Biochemist: The target is a PqqD family protein from Porphyromonas, possibly a single domain of it: MIISNLMKLRDDIVIRKVGSEYITVVPSPQGVGYSSVVTLNESAAEVVKTFTGLEFSADLVATFLLNNYDVDTEKAHEDAVALVKLIESSGLISLENH

The starting design is an antibody Fv: VH: EVQLLESGGGLVQPGGSLRLSCAASGFISFLYQLSWVRQAPGKGLEWVSAIRPGRGFTYYADSVKGRFTISRDNSKNTLYLQMNSLRAEDTAVYYCVKFHIGLSSDSKNSQDSWGRGTTVTVSS VL: QSVLTQPPSVSEAPGQRVTIACSGSSSNIGSNGVSWYQQLPGKAPTLLIYYNNKRPSGVSDRFSGSKSGTSASLAISGLQSEDEADYYCAAWGKNGRYVVFGGGTKVTVL

Modelled complex:
Amino acid sequence: MIISNLMKLRDDIVIRKVGSEYITVVPSPQGVGYSSVVTLNESAAEVVKTFTGLEFSADLVATFLLNNYDVDTEKAHEDAVALVKLIESSGLISLENH
Amino acid sequence: EVQLLESGGGLVQPGGSLRLSCAASGFISFLYQLSWVRQAPGKGLEWVSAIRPGRGFTYYADSVKGRFTISRDNSKNTLYLQMNSLRAEDTAVYYCVKFHIGLSSDSKNSQDSWGRGTTVTVSS
Amino acid sequence: QSVLTQPPSVSEAPGQRVTIACSGSSSNIGSNGVSWYQQLPGKAPTLLIYYNNKRPSGVSDRFSGSKSGTSASLAISGLQSEDEADYYCAAWGKNGRYVVFGGGTKVTVL
């Protein structure tokens, strides 16, 4: 049995398409406008959109990728782990009890 | 718990049509691909078709391409298989399947699930 | 259409151990996890093993799986009469678009 850490995405994430890329934004700390947080490709943006405000894990992200995209199991696991690390380092994780 | 229940099978003549339905419940429908698998009498399992949840891409075995159409209605959580130009070799039990595609998960929504099947007989 | 290769049948006495081989390719078993299904006579298949060697809740630890390269194996230890069934290996095909099944193995308990 693989044990995954559950995390929760912020519920105020906004994703904007800019050309062929997606910019994830959250409210500015100063309360005016939005700040750019991270630039994502299409599949990563869809993951963030799908799990906004929800609990998630690397396993759930990999499950989403495997069911929605052309990817083999090992690659999906690798991409899910990388994306979760990016999300953690990008300030998108809710600071609520998790 | 995940439940899948097929219906719509029956006896049909070659060249005829049938529409199979699969009522699904107990899982997060937007996360999971749904599939049809068939088993001819005395034979093994054969994957027939699949449909992805959010993007709606569809895939078919070569033996059914152009004759079968898979679709899903997420509002009713129902999977369909429209079967046209039926042939004797399409005679089988048809299963609706939510595959667990190799990820470890402690969520019941991630588990593999099979319906009990619906029988299609194509005969003169 | 590709099919995973399994022996058509195996037989053994109660209490003994049987193994079922499953051979595939780099595009299926080599790149994707392997699942095993039990199909009792007249019933729908049920999942025994997923992702090579993991058991769903409720599946006896007498069932175990393994994968090496493009091959996989199911083992049944402590064979019981209720284990008489057909067993199928399965793996996702390239890019996760389809599932490939083995031809099935009939297990007979002597």

How does it sit on the target?

Structural biologist: The model cannot place it with any confidence. All the structures and effects we discuss are computed by structure prediction, not measured. Numbering runs sequentially along each chain, with HC marking the heavy chain and LC the light; unmarked residues are the target's.

Biochemist: The first mutant is HC Leu31Ile, in CDR-H1, where the leucine has no reliable contacts to describe. What happens?

Structural biologist: The modelled interface improves greatly, making this the best design so far. HC Ile31 rests against Phe64 and forms a backbone hydrogen bond to Asn68. Isoleucine branches closer to the backbone than leucine does, which may suit this hydrophobic, helical surface.

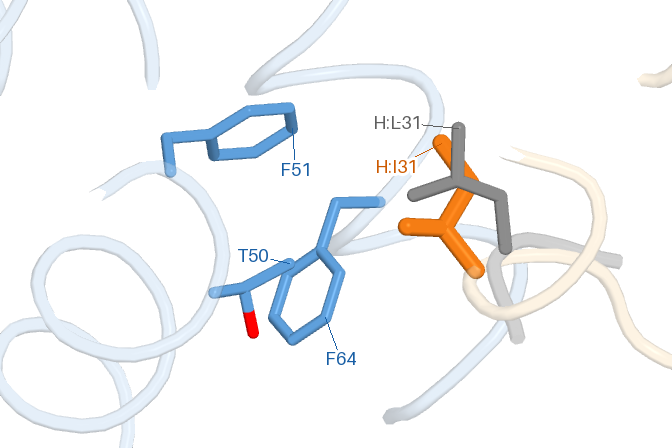
HC Leu31Ile near Thr50, Phe51 and Phe64, with the old side chain gray, the new one orange and target residues blue. These views use one predicted model apiece and draw its polar contacts as dashes; the description keeps to bonds found in a majority of the models.

Biochemist: On that background, what about HC Gly54Val with LC Asn95Tyr?

Structural biologist: The CDR-H2 glycine only grazes Asn68, while the CDR-L3 asparagine lies against Asp70 and makes a backbone hydrogen bond to Asp72. Predicted binding is stronger with the pair, so both are kept. HC Val54 nestles against Glu46, Phe64 and Asn68, with a backbone hydrogen bond to Asn68, and HC Ile31 now reaches Leu60. LC Tyr95 stays on Asp70, though its bond to Asp72 goes, as does the LC Lys94 salt bridge there. The valine plausibly fills empty space, but the two effects cannot be separated.

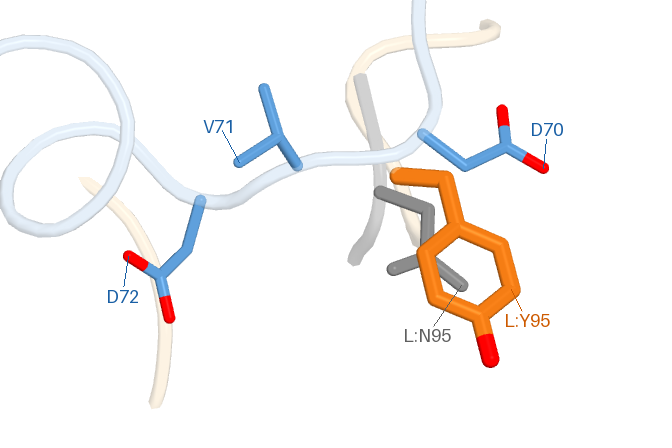
LC Asn95Tyr beside Asp70, Val71 and Asp72.

Biochemist: Next come HC Pro53Leu, HC Ile101Glu and LC Tyr51Phe. The old residues touch Asn68, Leu66 and Thr73, respectively.

Structural biologist: Predicted affinity falls sharply, and no dependable pose remains. Putting a charge against Leu66 could be costly, as could losing the proline's rigidity.

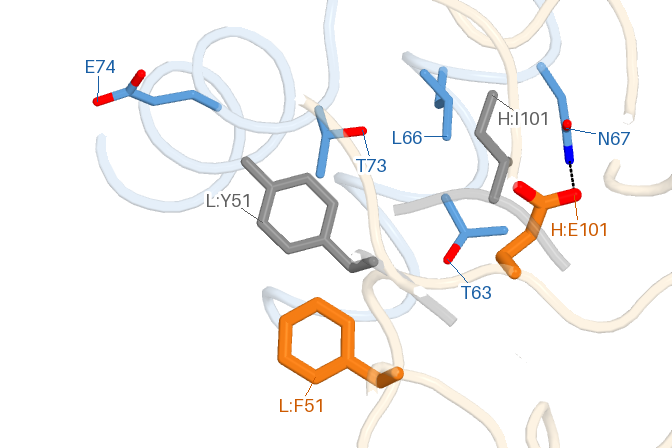
HC Ile101Glu and LC Tyr51Phe with Thr63, Leu66, Asn67 and Thr73.

Biochemist: And HC Ile31Val with HC Pro53Ile? The isoleucine now sits on Phe51, Leu60 and Phe64, and the proline on Asn68.

Structural biologist: That pair is predicted to be strongly deleterious, leaving the antibody's placement uncertain. Valine may be too short for the hydrophobic patch, although the proline replacement could account for the result alone.

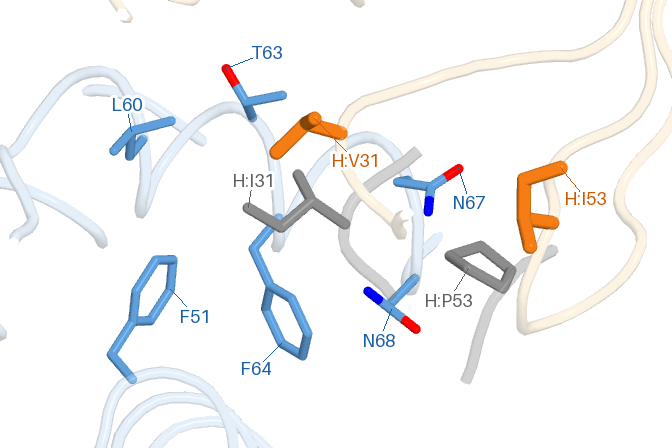
HC Ile31Val and HC Pro53Ile near Phe51, Leu60, Phe64 and Asn68.

Biochemist: What about HC Pro53His, again at Asn68, with HC Ser104Asn, where the CDR-H3 serine brushes Asp59 and Thr63?

Structural biologist: The modelled interface deteriorates badly. HC His53 makes a backbone hydrogen bond to Asn68 in place of the proline's packing, and HC Asn104 only skims Ile2, Asp59 and His77. New contacts elsewhere, including HC Arg52 with Tyr69, do not compensate. I suspect the missing proline.

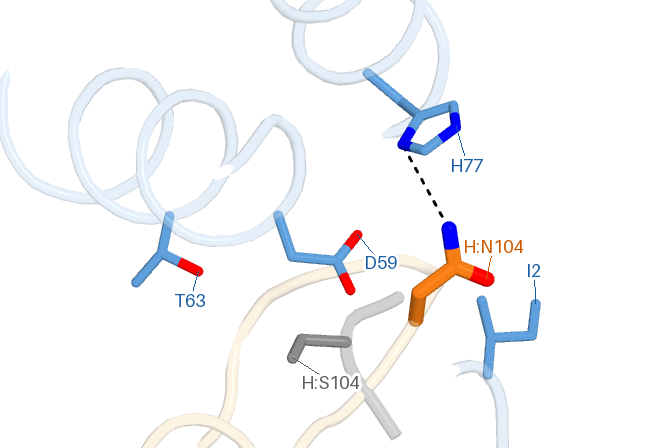
HC Ser104Asn with Ile2, Asp59, Thr63 and His77.

Biochemist: Another mutant combines HC Arg52Asn, HC Val54Phe and LC Arg97Lys. What is at stake?

Structural biologist: Both arginines form salt bridges with Asp70. HC Arg52 also lies along Asn67 and Asn68 and hydrogen-bonds to the backbone of Leu66 and Asn67, while HC Val54 meets Glu46, Phe64 and Asn68. This mutant is predicted to bind much worse. Neither salt bridge survives: HC Asn52 hardly reaches the target, and LC Lys97 bonds to the backbone of Leu66 and Tyr69 instead. HC Phe54 keeps Glu46 and the bond to Asn68 but leaves Phe64. Losing Asp70's partners is a likely cause.

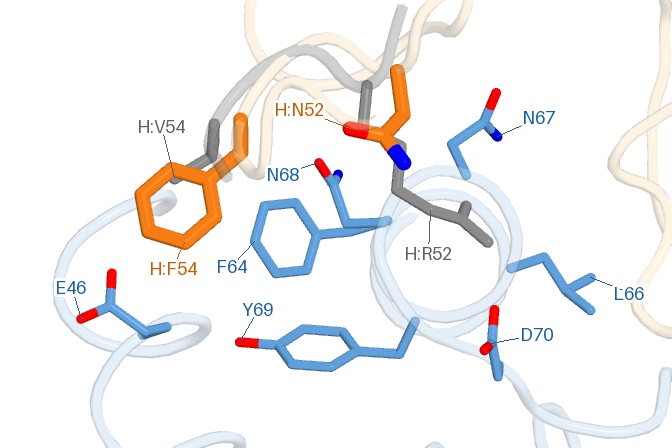
HC Val54Phe and HC Arg52Asn around Glu46, Phe64, Asn67, Asn68 and Asp70.

Biochemist: HC Asn109, in CDR-H3, makes only glancing contact with Leu60. What does HC Asn109Asp do?

Structural biologist: It is predicted to be roughly neutral, and is not kept. The aspartate has no lasting contact with the target, so its charge probably matters little.

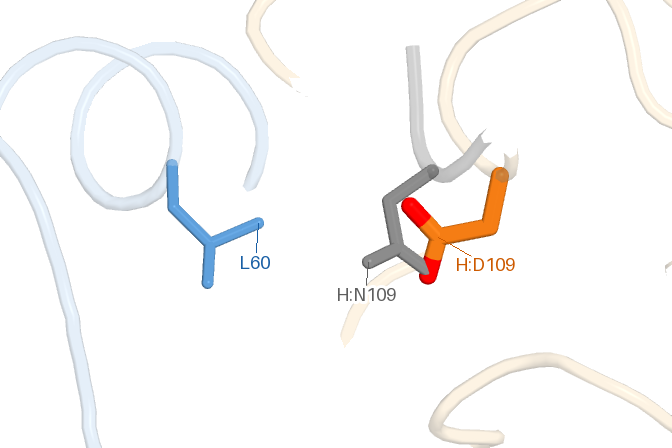
HC Asn109Asp near Leu60.

Biochemist: Staying in that loop, take HC Ile101His and HC Ser110Tyr. The isoleucine leans on Leu66, and the serine has no steady partner.

Structural biologist: Predicted binding is weaker. HC His101 still meets Leu66, and HC Tyr110 finds nothing to hold. The contacts do not readily explain the drop, though a polar ring may suit leucine less well than an aliphatic chain does.

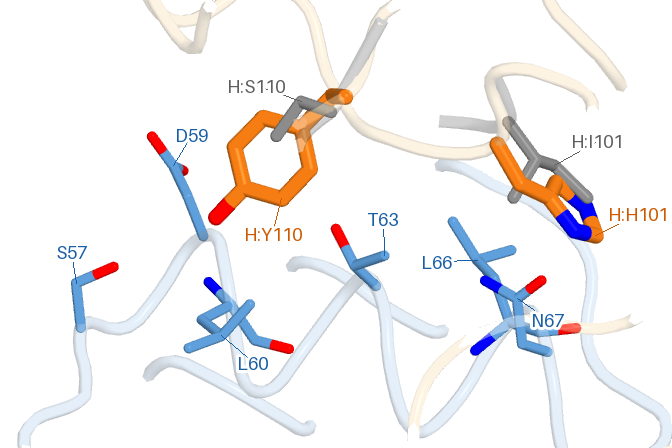
HC Ile101His and HC Ser110Tyr near Leu60, Thr63, Leu66 and Asn67.

Biochemist: Now HC Ile31Leu, HC Pro53Asp and LC Tyr95Gly, changing residues on the Phe64 patch, Asn68 and Asp70, respectively.

Structural biologist: There is a steep fall in predicted affinity, and the model no longer settles on a pose. Each mutation alters a side chain that lies against the target, so any could contribute.

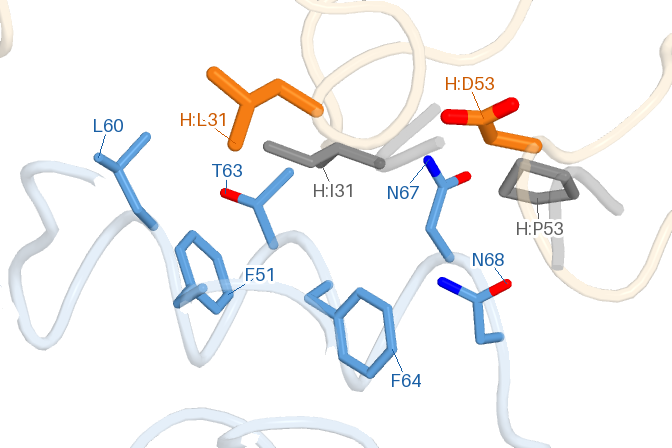
HC Ile31Leu and HC Pro53Asp with Phe51, Leu60, Phe64 and Asn68.

Biochemist: How about HC Arg52Val with LC Tyr51Val? The arginine runs along Leu66 to Asn68 and pairs with Asp70; the CDR-L2 tyrosine touches Thr73.

Structural biologist: Predicted binding is far weaker, with no trustworthy placement. Valine can supply neither arginine's salt bridge nor its side-chain hydrogen bonds, which seems the likelier problem, but the tyrosine is gone too.

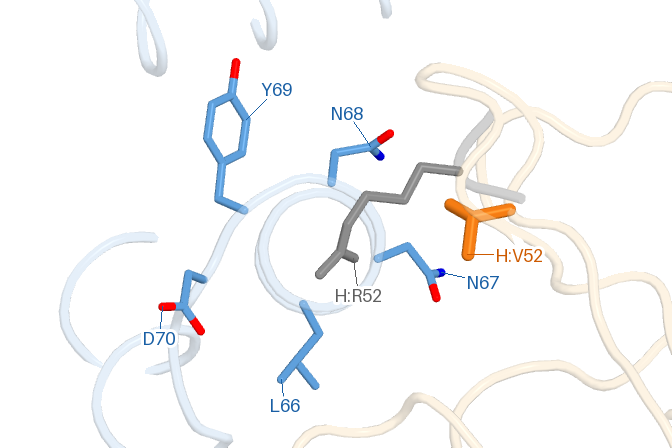
HC Arg52Val beside the stretch from Leu66 to Asp70.

Biochemist: Then there are HC Phe30Met, HC Ser110Gly and LC Gly96Met. The phenylalanine lightly touches Thr50, Phe64 and Asn68, and the other two have no stable contacts.

Structural biologist: The modelled interface improves, and this becomes the best design so far. HC Met30 makes a backbone hydrogen bond to Asn68, LC Met96 settles against Leu66, and HC Gly110 remains unengaged. HC Arg52 shifts its hydrogen bonding to the Tyr69 backbone and LC Tyr95 gains Val71, while LC Tyr51 leaves Thr73. Extra hydrophobic cover for Leu66 may help, but the credit belongs to the set.

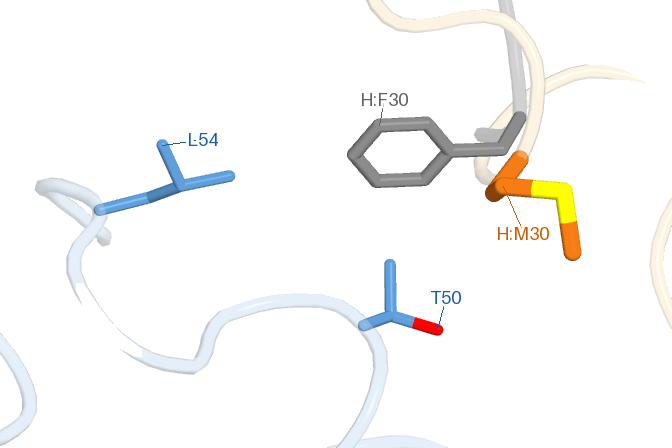
HC Phe30Met near Thr50 and Leu54.

Biochemist: From there, what do HC Tyr32Ser, HC Pro53Tyr and HC Ile101Trp do? The originals rest on Thr63, Asn68 and Leu66, respectively.

Structural biologist: They are predicted to be very deleterious, and the pose becomes unreliable. Serine may leave a gap, while the two large rings may crowd the helix.

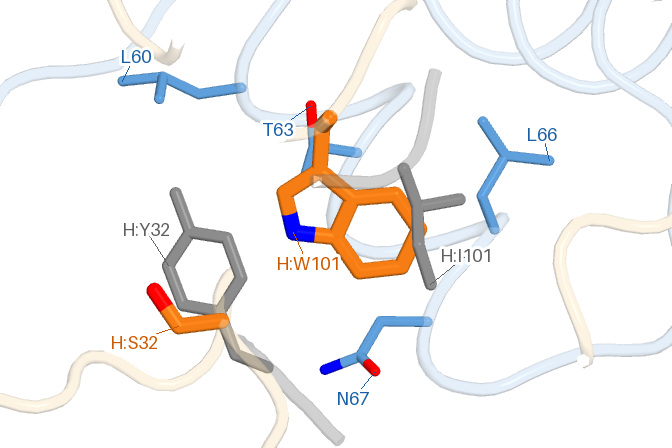
HC Ile101Trp and HC Tyr32Ser with Leu60, Thr63, Leu66 and Asn67.

Biochemist: What about HC Ile31Leu alone? The isoleucine contacts Phe51, Leu60 and Phe64, with a backbone hydrogen bond to Asn68.

Structural biologist: The reversion is predicted to bind worse. Leucine keeps both phenylalanines but loses Leu60, and its backbone bond moves to Asn67. HC Arg52 also lets go of Tyr69. Since the two side chains are isomers, shape is the likely difference.

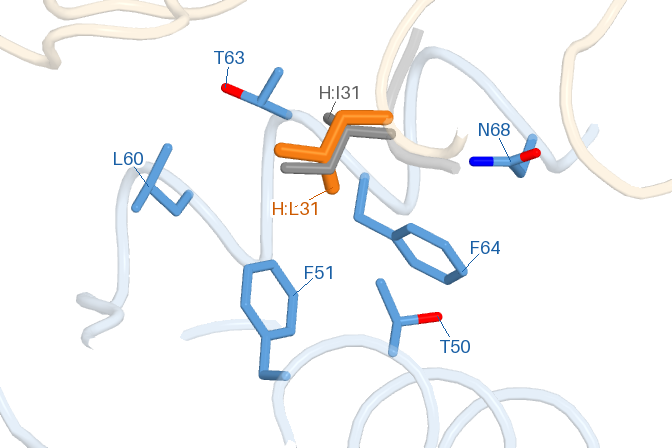
HC Ile31Leu among Phe51, Leu60, Phe64 and Asn68.

Biochemist: And HC Pro53Val by itself, replacing the ring that lies on Asn68?

Structural biologist: Predicted affinity falls a long way, and the model cannot dock the antibody convincingly. Here the proline change is isolated. Valine is similar in size and also nonpolar, so proline probably matters by restraining the CDR-H2 backbone between HC Arg52 and HC Val54. That fits every other replacement tried there.

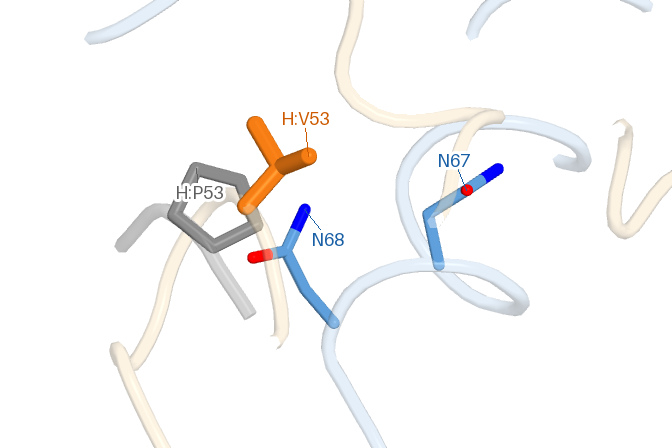
HC Pro53Val, laid onto the earlier design's pose, beside Asn67 and Asn68.

Biochemist: What does HC Ile31Phe do to the isoleucine's site on Phe51, Leu60 and Phe64?

Structural biologist: The modelled interface deteriorates. The ring reaches Thr50, Phe51 and Phe64 but misses Leu60, and its backbone bond switches from Asn68 to Asn67, as leucine's does. HC Met30 loses its bond to Asn68, and HC Val54 leaves Glu46. The extra bulk seems to displace the neighbors.

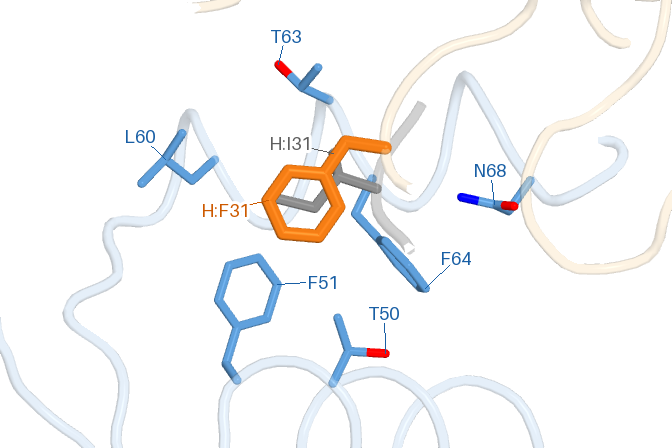
HC Ile31Phe with Thr50, Phe51, Leu60 and Phe64.

Biochemist: Consider HC Val54Gly, HC Asp112Asn and LC Met96Phe. The valine touches Glu46, Phe64 and Asn68, the aspartate nothing consistently, and the methionine Leu66.

Structural biologist: Predicted binding is much weaker, and no clear pose emerges. Glycine gives up the valine's packing, but the first mutant finds a pose with glycine there, so the other mutations may well contribute.

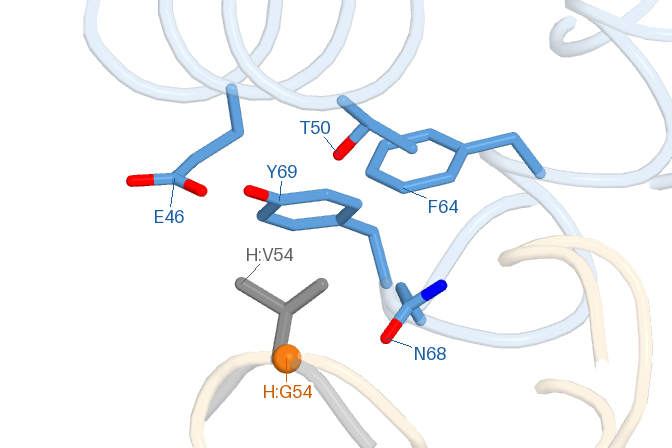
HC Val54Gly, overlaid on the earlier design's pose, near Glu46, Phe64 and Asn68.

Biochemist: What about HC Tyr32His and HC Ile101Ser, where the current residues cover Thr63 and Leu66?

Structural biologist: Predicted affinity falls. HC His32 only brushes Thr63 and Asn67, and HC Ser101 touches Thr63 instead of Leu66. HC Met30 and HC Ile31 lose their bonds to Asn68, and the latter also loses Leu60. Smaller, polar side chains apparently seat the loops less well.

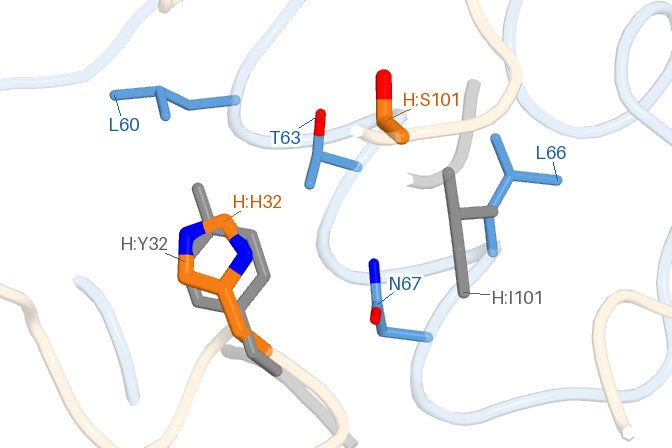
HC Tyr32His and HC Ile101Ser near Leu60, Thr63, Leu66 and Asn67.

Biochemist: And HC Tyr32Asp, HC Arg52Tyr and LC Arg97Tyr? The tyrosine sits on Thr63, both arginines pair with Asp70, and HC Arg52 also follows Asn67 to Tyr69.

Structural biologist: The modelled interface deteriorates severely, leaving no credible pose. Removing positive charges and adding a negative one probably suits this acidic site poorly, though no single mutation can be blamed.

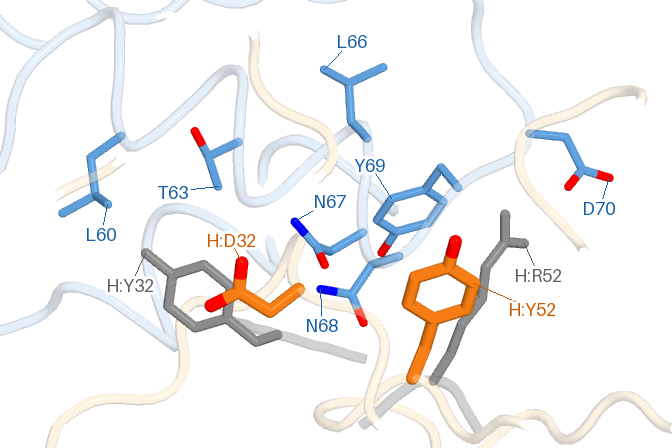
HC Arg52Tyr and HC Tyr32Asp, placed on the earlier design's pose, with Thr63, Asn67, Tyr69 and Asp70.

Biochemist: Which design is best overall?

Structural biologist: The one carrying HC Phe30Met, HC Leu31Ile, HC Gly54Val, HC Ser110Gly, LC Asn95Tyr and LC Gly96Met. It has a confidently modelled interface and is predicted to bind far better than the start: VH: EVQLLESGGGLVQPGGSLRLSCAASGFISMIYQLSWVRQAPGKGLEWVSAIRPVRGFTYYADSVKGRFTISRDNSKNTLYLQMNSLRAEDTAVYYCVKFHIGLSSDSKNGQDSWGRGTTVTVSS VL: QSVLTQPPSVSEAPGQRVTIACSGSSSNIGSNGVSWYQQLPGKAPTLLIYYNNKRPSGVSDRFSGSKSGTSASLAISGLQSEDEADYYCAAWGKYMRYVVFGGGTKVTVL

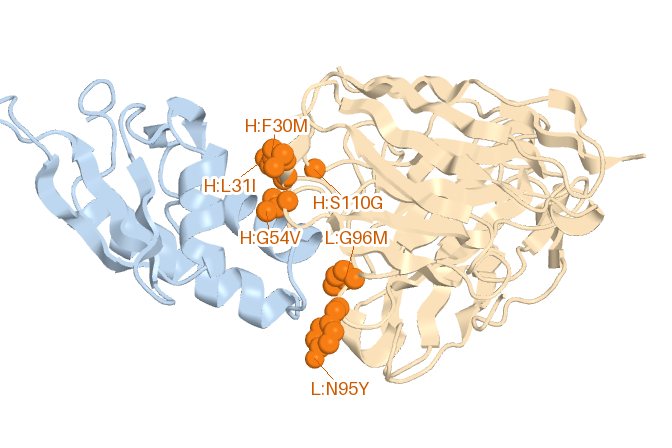
The final complex, with the target pale blue, the binder pale orange and side chains differing from the start as orange spheres.

Biochemist: So what does this target want from a binder?

Structural biologist: The predictions favor close-fitting hydrophobic side chains on its helices and positive partners for its acidic residues. The clearest preferences, each isolated by a single mutation, are HC Ile31 on Phe51, Leu60 and Phe64, and HC Pro53 against Asn68. Around them, HC Met30, HC Ile31 and HC Val54 make backbone hydrogen bonds to Asn68, with the valine also touching Glu46 and Phe64.

With less certainty, since these change only in combination, they favor HC Tyr32 on Thr63, HC Ile101 and LC Met96 on Leu66, LC Tyr95 against Asp70 and Val71, and both HC Arg52 and LC Arg97 paired with Asp70. HC Arg55 on Glu42 and HC Leu103 on Thr73 also take part, but are untested.

The predictions argue against replacing HC Pro53, putting leucine or phenylalanine at HC 31, removing the arginines at Asp70, or placing polar side chains on Leu66.